# Interface substitutions in a minibinder against CheW2

The starting design is a 63-residue, three-helix minibinder that lies across a largely nonpolar surface of CheW2, a chemotaxis protein from Paracoccaceae.

Target sequence: MSNIIDLKSAAMMTVVTMRLGRQMLAIPASALREILDPLPVTRVPTADRSVWGVINVRGAVVPVAELRFAFGIAEESRTEASKMLVVEVDLAGEPLVVAVAADAVLEVSELDRAAMEPLPPKGSSWPQSFVQGVFRTRKGLLLLPHLSNIFAAQASAAGVAVA

Starting design: SLFNMSPEEFDEFFDEYRDVFEEYFGPELVELMREQFRRSRGSAAAAFLLALLLRVVERAAQQ

The predicted pose of the binder on its target:
Amino acid sequence: MSNIIDLKSAAMMTVVTMRLGRQMLAIPASALREILDPLPVTRVPTADRSVWGVINVRGAVVPVAELRFAFGIAEESRTEASKMLVVEVDLAGEPLVVAVAADAVLEVSELDRAAMEPLPPKGSSWPQSFVQGVFRTRKGLLLLPHLSNIFAAQASAAGVAVA
Amino acid sequence: SLFNMSPEEFDEFFDEYRDVFEEYFGPELVELMREQFRRSRGSAAAAFLLALLLRVVERAAQQ
């Protein structure tokens, strides 16, 4: 009984859908610690926007990563729909808590991992290593990012050695 | 080899550039960064914070 239910549960993935520009992204609920209204970001003045800054979340210093630049998405002005998602990712075998900005948080849904498709090779300039796959929905493609790969690449560009 | 900095070397580095860091981040965030680095030394989070601080120093030196 429980083994059959557990196997079906392991095939399903709960995600939060966020929007960046016109792109929908799925964030695994298992990685999501909280969703916040935007906080002031203290930016680091570098020529490489891959190192974006830090925020104070209740006394913890949390780096802010910009998924927008990883996917070539233009910046938008903040609105009342704007959010920050605090996510935990694995970086070289260690947990790292990172905040990402979203133009909106849309819904919570269940995705069937078996329905995941590879990123189409045409029409996209996105690195394949930044995308786990895509899901077809009524509203279009829902992108499942490789958050750990994106943050590792951005940390490396900022001069952070990741063992 | 930025992550081989001893606790004493880090404290001296931090004190030397404290005014610069406080200009960028404000004194409250700077103290949180220092405390968090001490607690999580050798972690990916600490490495990220140190890289940010070094970039601030680098830009200050260019002025």

Binder helix 1 sets Y24 against target P45 and F25 against target T42 and V54. On helix 2, L29 and M33 cover the target's strand residues V54 and V61, L32 meets target G59, and Q36 hydrogen-bonds to the target V61 backbone. Helix 3 runs from a backbone hydrogen bond between binder A44 and target E94, past target V160, to target V44 and P45.

All structures and binding effects described here are computed rather than measured. Swaps always refer to the binder, and each mutant is built on and compared with the baseline, the best design up to that point.

## Helix 3 and the neighboring strand contacts

Following L29K, R55S and V56T, the binder is predicted to bind less tightly, and it has no reliable docked position. Lysine brings a charge to the site where L29 covers target V54 and V61, while serine cannot match the reach of R55 to target V44, T46, A158 and the A157 backbone. V56 only grazes the target. The charge is a plausible cause, but the swaps are not separated.

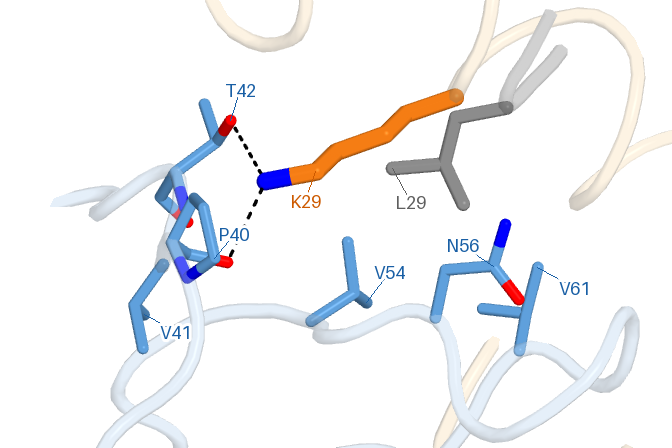
L29K near target T42, V54, N56 and V61, with the old side chain gray, the new one orange and target residues blue. Throughout, dashed lines are the polar contacts of just the one model drawn; the discussion ignores those that don't recur across predictions.

Mutant F48I shows a predicted gain in affinity and becomes the baseline. Phenylalanine rests on target V160, whereas isoleucine contacts target W52, L96 and A155. The compact, branched side chain appears to fit this hydrophobic recess better than a flat ring, outweighing the lost contact between binder A51 and target V160.

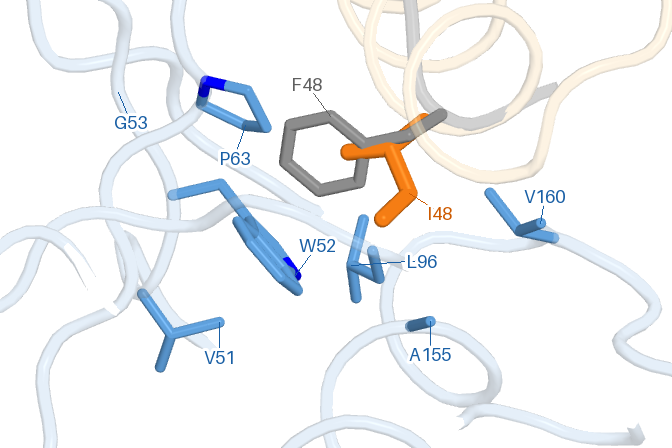
F48I among target W52, P63, L96, A155 and V160.

The sequence containing L52P and R59A is modeled to bind more loosely. P52 keeps the leucine's contacts with target V44 and W52 and adds V54, and A59 still touches target P45. These contacts do not explain the loss, although proline, lacking an amide hydrogen, may strain helix 3.

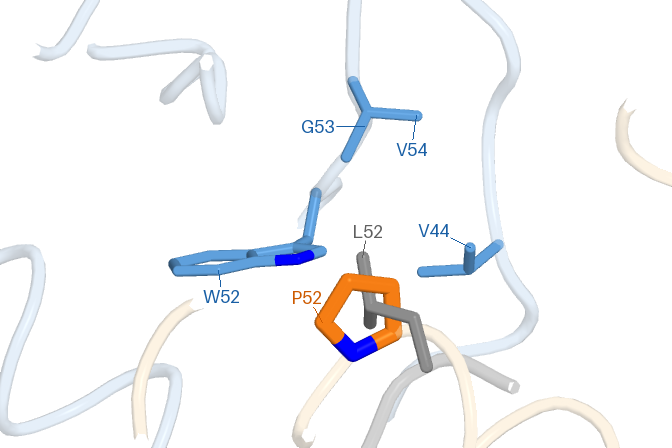
L52P beside target V44, W52 and V54.

## Helix 2 over the target's valines

The modeled complex suggests that M33N with A45R greatly loosens binding, leaving no dependable pose. In the baseline, M33 lies on target V54 and V61, and A45 on target P63. A short polar amide and a long charged side chain both seem ill suited to these nonpolar sites.

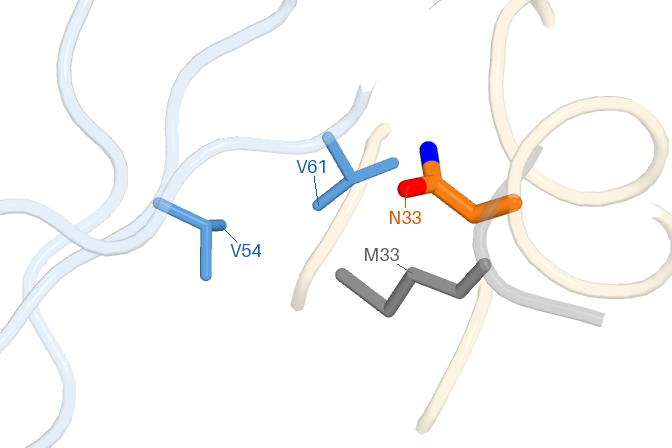
M33N near target V54 and V61, with the mutant overlaid on the earlier pose.

In the L29V, M33N mutant, the predicted hold on the target is much weaker, again without a settled pose. Both original residues cover target V54 and V61, and both replacements are shorter. The recurrence of M33N casts suspicion on it, though it is never tested alone.

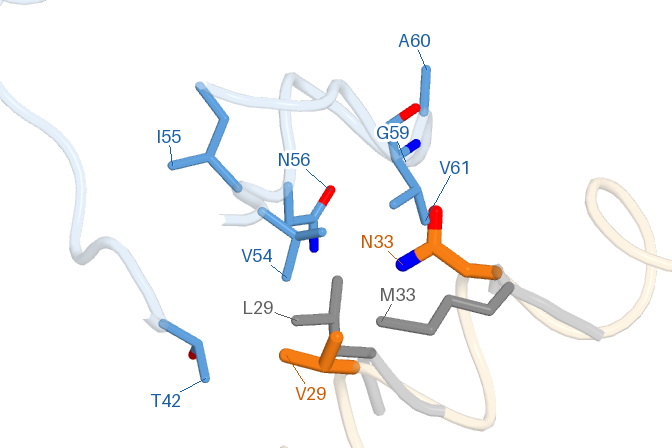
M33N and L29V near target V54, N56 and V61, overlaid on the earlier pose.

Relative to the baseline, L32F with A47F sharply lowers computed affinity, and the binder cannot be placed with confidence. L32 lies against target G59, and A47 only brushes target V160. Either ring may be too bulky for the space available.

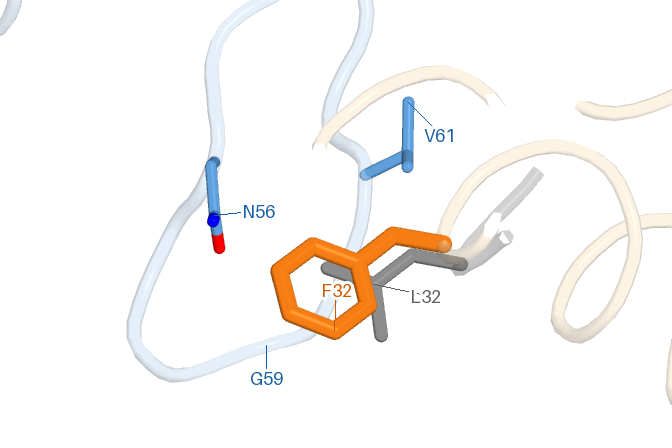
L32F near target N56, G59 and V61.

## The length of helix 3

With A44I and R55A, the binder is expected to bind more tightly, and both swaps enter the baseline. Where alanine touches only target L96, I44 contacts target L91, E94 and L96 and forms a backbone hydrogen bond to E94. A55 gives up the arginine's hydrogen bond, by now to the target A158 backbone, and rests on target T46. Binder A47 also gains target V160. The broader packing at position 44 may drive the gain, but its share is not isolated.

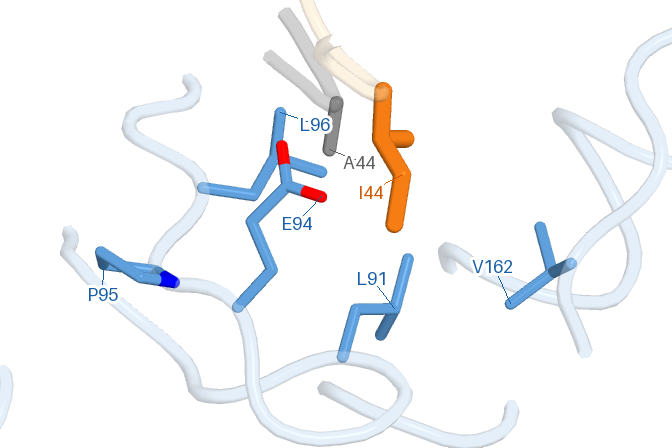
A44I beside target L91, E94 and L96.

Mutant Y24H, S43T, L52A gives a predicted rise in affinity, and all three swaps are carried forward. H24 keeps the tyrosine's hydrogen bond to the target R43 backbone but leaves target T42. T43, like the serine, scarcely meets target E94. A52 retains target V44 and loses W52, while binder I48 gains target P63 and F151. Smaller side chains may let helix 3 settle closer, though no single swap can be credited.

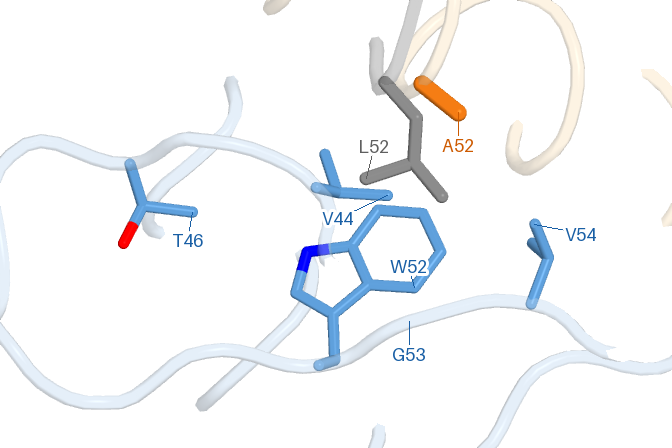
L52A near target V44, W52 and V54.

The sequence carrying A45E and A55Q binds more loosely in the prediction. Position 45 stays at the fringe of target L96, position 55 shifts from target P45 to V44, and binder I48 loses target F151. Larger polar groups near these nonpolar residues may shed water without finding a partner.

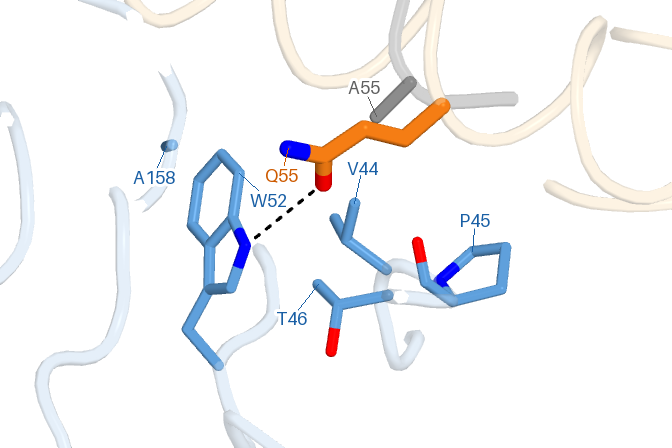
A55Q near target V44, P45 and T46.

## Helix 1 and the surrounding contacts

Modeling suggests that E8D leaves binding essentially unchanged, so the baseline stands. Neither acid makes a lasting target contact, and the swap preserves charge. Binder H24 picks up target P45 without evident benefit.

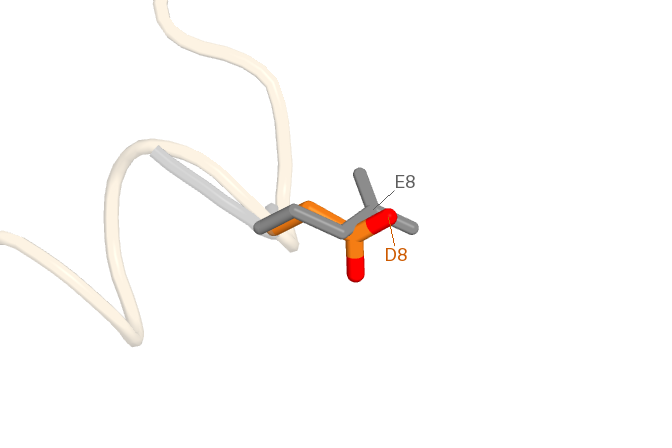
E8D, with no target residue close enough to be drawn.

In the F25Y, L29F, L32I mutant, the computed hold is far weaker. Y25 still meets target T42 and V54, I32 still meets target G59, and F29 spreads from target V61 onto V54, I55 and N56. However, binder H24 loses its hydrogen bond to target R43, I48 loses target F151, and L49 leaves target V61. Added bulk may displace the binder, so a wider local contact need not mean a better fit.

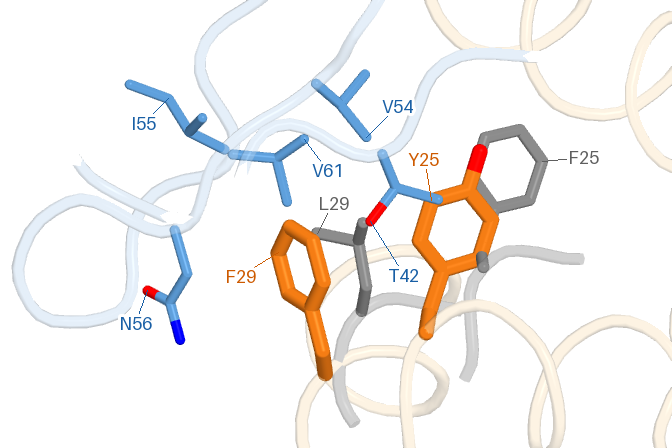
L29F and F25Y against target T42, V54, I55, N56 and V61.

Against the baseline, Q36W with I44N greatly lowers predicted affinity and yields no trustworthy pose. Tryptophan cannot readily reproduce the hydrogen bond from Q36 to the target V61 backbone, and asparagine replaces the nonpolar surface that I44 presents to target L91 and E94. Either change could unseat the binder.

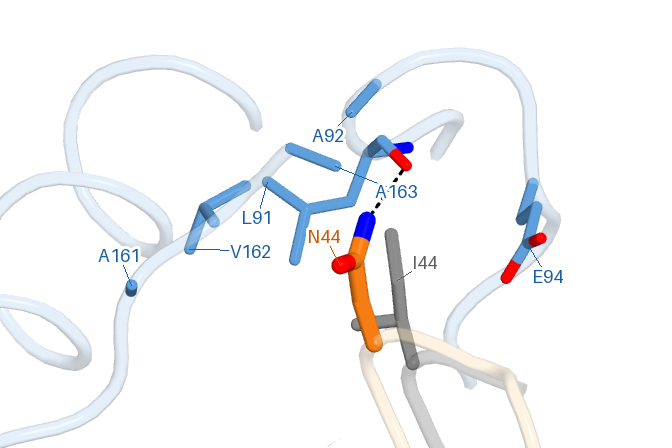
I44N near target L91, A92 and E94.

Following F25M and A51P, the binder is predicted to bind much less tightly, with its placement uncertain. Methionine removes the ring lying on target T42 and V54. Proline replaces an alanine that touches target V160 and may distort the middle of helix 3.

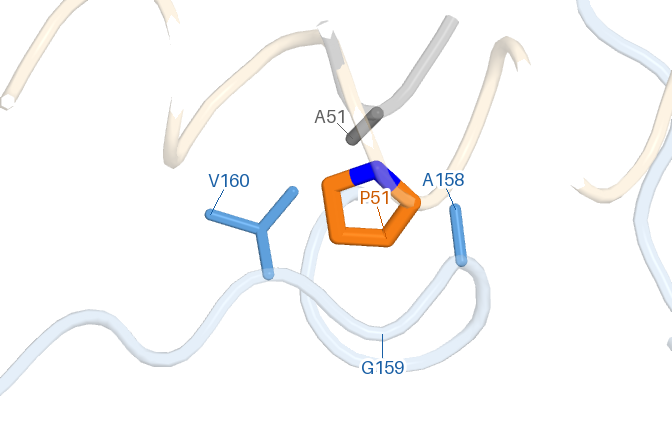
A51P near target A158, G159 and V160, overlaid on the earlier pose.

## The periphery and the rim near target V160

Mutant L2K, S40T shows a computed gain in affinity and becomes the baseline. Neither position contacts the target consistently, before or after. Binder H24 gains target P45 and A47 gains target V160, while I48 loses target F151 and A51 loses target V160. These small exchanges do not explain the gain.

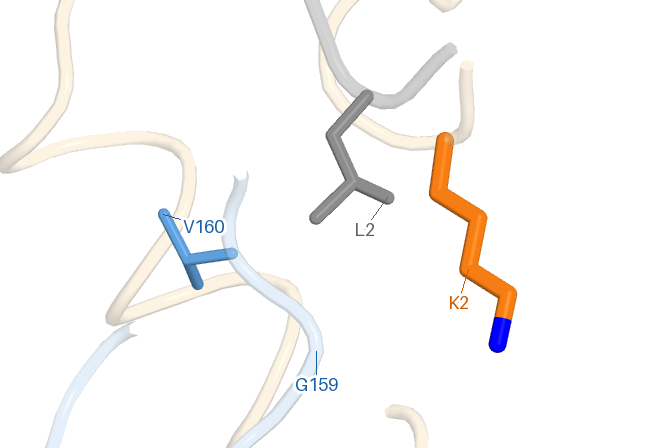
L2K with target G159 and V160.

The sequence containing V30A and A51S is modeled to bind about as tightly as the baseline, and is not adopted. Position 30 stays off the interface, and serine, like alanine, only skims target A158 and V160. A small hydroxyl appears tolerable at this rim.

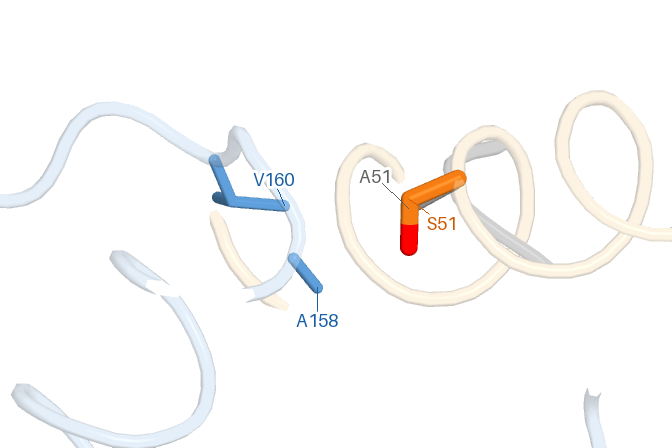
A51S near target A158 and V160.

The modeled complex indicates that A51E loosens binding. Glutamate reaches target G159 and V160, making more contact than alanine does. Neither offers a positive charge, so the cost probably lies in partly burying an unpaired carboxylate.

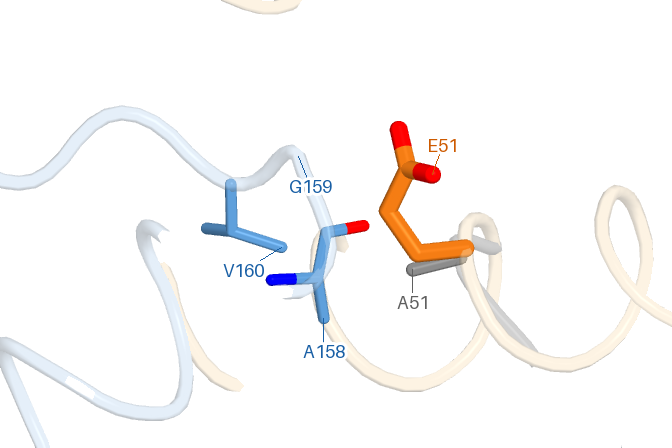
A51E beside target A158, G159 and V160.

In the A47S, A55D mutant, the expected hold on the target is weaker. S47 keeps the contact with target V160, while D55 moves from target P45 to V44 and T46. Binder L49 loses target V61, and A52 loses a contact with target W52 that it makes in this baseline. As with glutamine, a larger polar group at position 55 may fit poorly, though S47 could contribute.

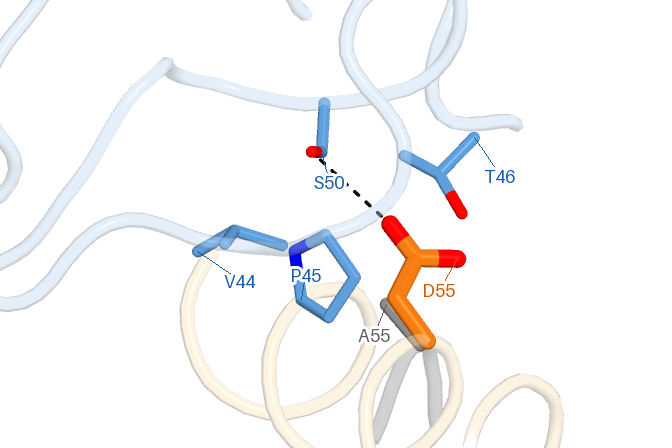
A55D near target V44, P45 and T46.

## The resulting interface

The best design carries L2K, Y24H, S40T, S43T, A44I, F48I, L52A and R55A. It is predicted to bind far better than the start, with a confidently modeled interface.

Final design: SKFNMSPEEFDEFFDEYRDVFEEHFGPELVELMREQFRRTRGTIAAAILLAALLAVVERAAQQ

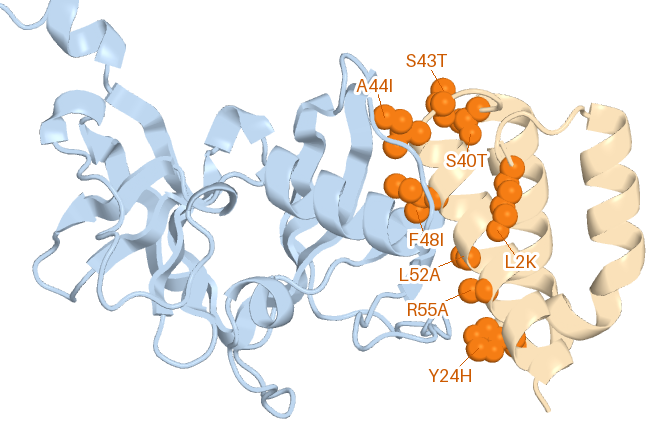
The whole final complex, with the target pale blue, the binder pale orange and side chains that differ from the start as orange spheres.

The predictions favor closely fitted nonpolar side chains along binder helix 3. The clearest case is isoleucine at position 48, which ends up among target W52, P63, L96 and V160. Evidence from combined swaps also supports isoleucine at 44, against target L91 and E94, and alanine at 52 and 55, against target V44, W52 and P45. Binder V56 and R59 also meet target P45. Near target V160, the favored residues are small: alanine at 47, and alanine or serine at 51.

Across the target's strands, the favored arrangement keeps binder F25 on target T42 and V54, binder L32 on target G59, and binder L29, M33 and L49 on target V61. Hydrogen bonds run to the target backbone, from binder H24 to R43 and from binder Q36 to V61, with a backbone bond from binder I44 to target E94.

The predictions disfavor glutamate at binder position 51. Less directly, since these swaps come in combinations, they argue against polar or charged residues at 29, 33, 44, 45 and 55, large rings at 29, 32, 36 and 47, and proline within helix 3.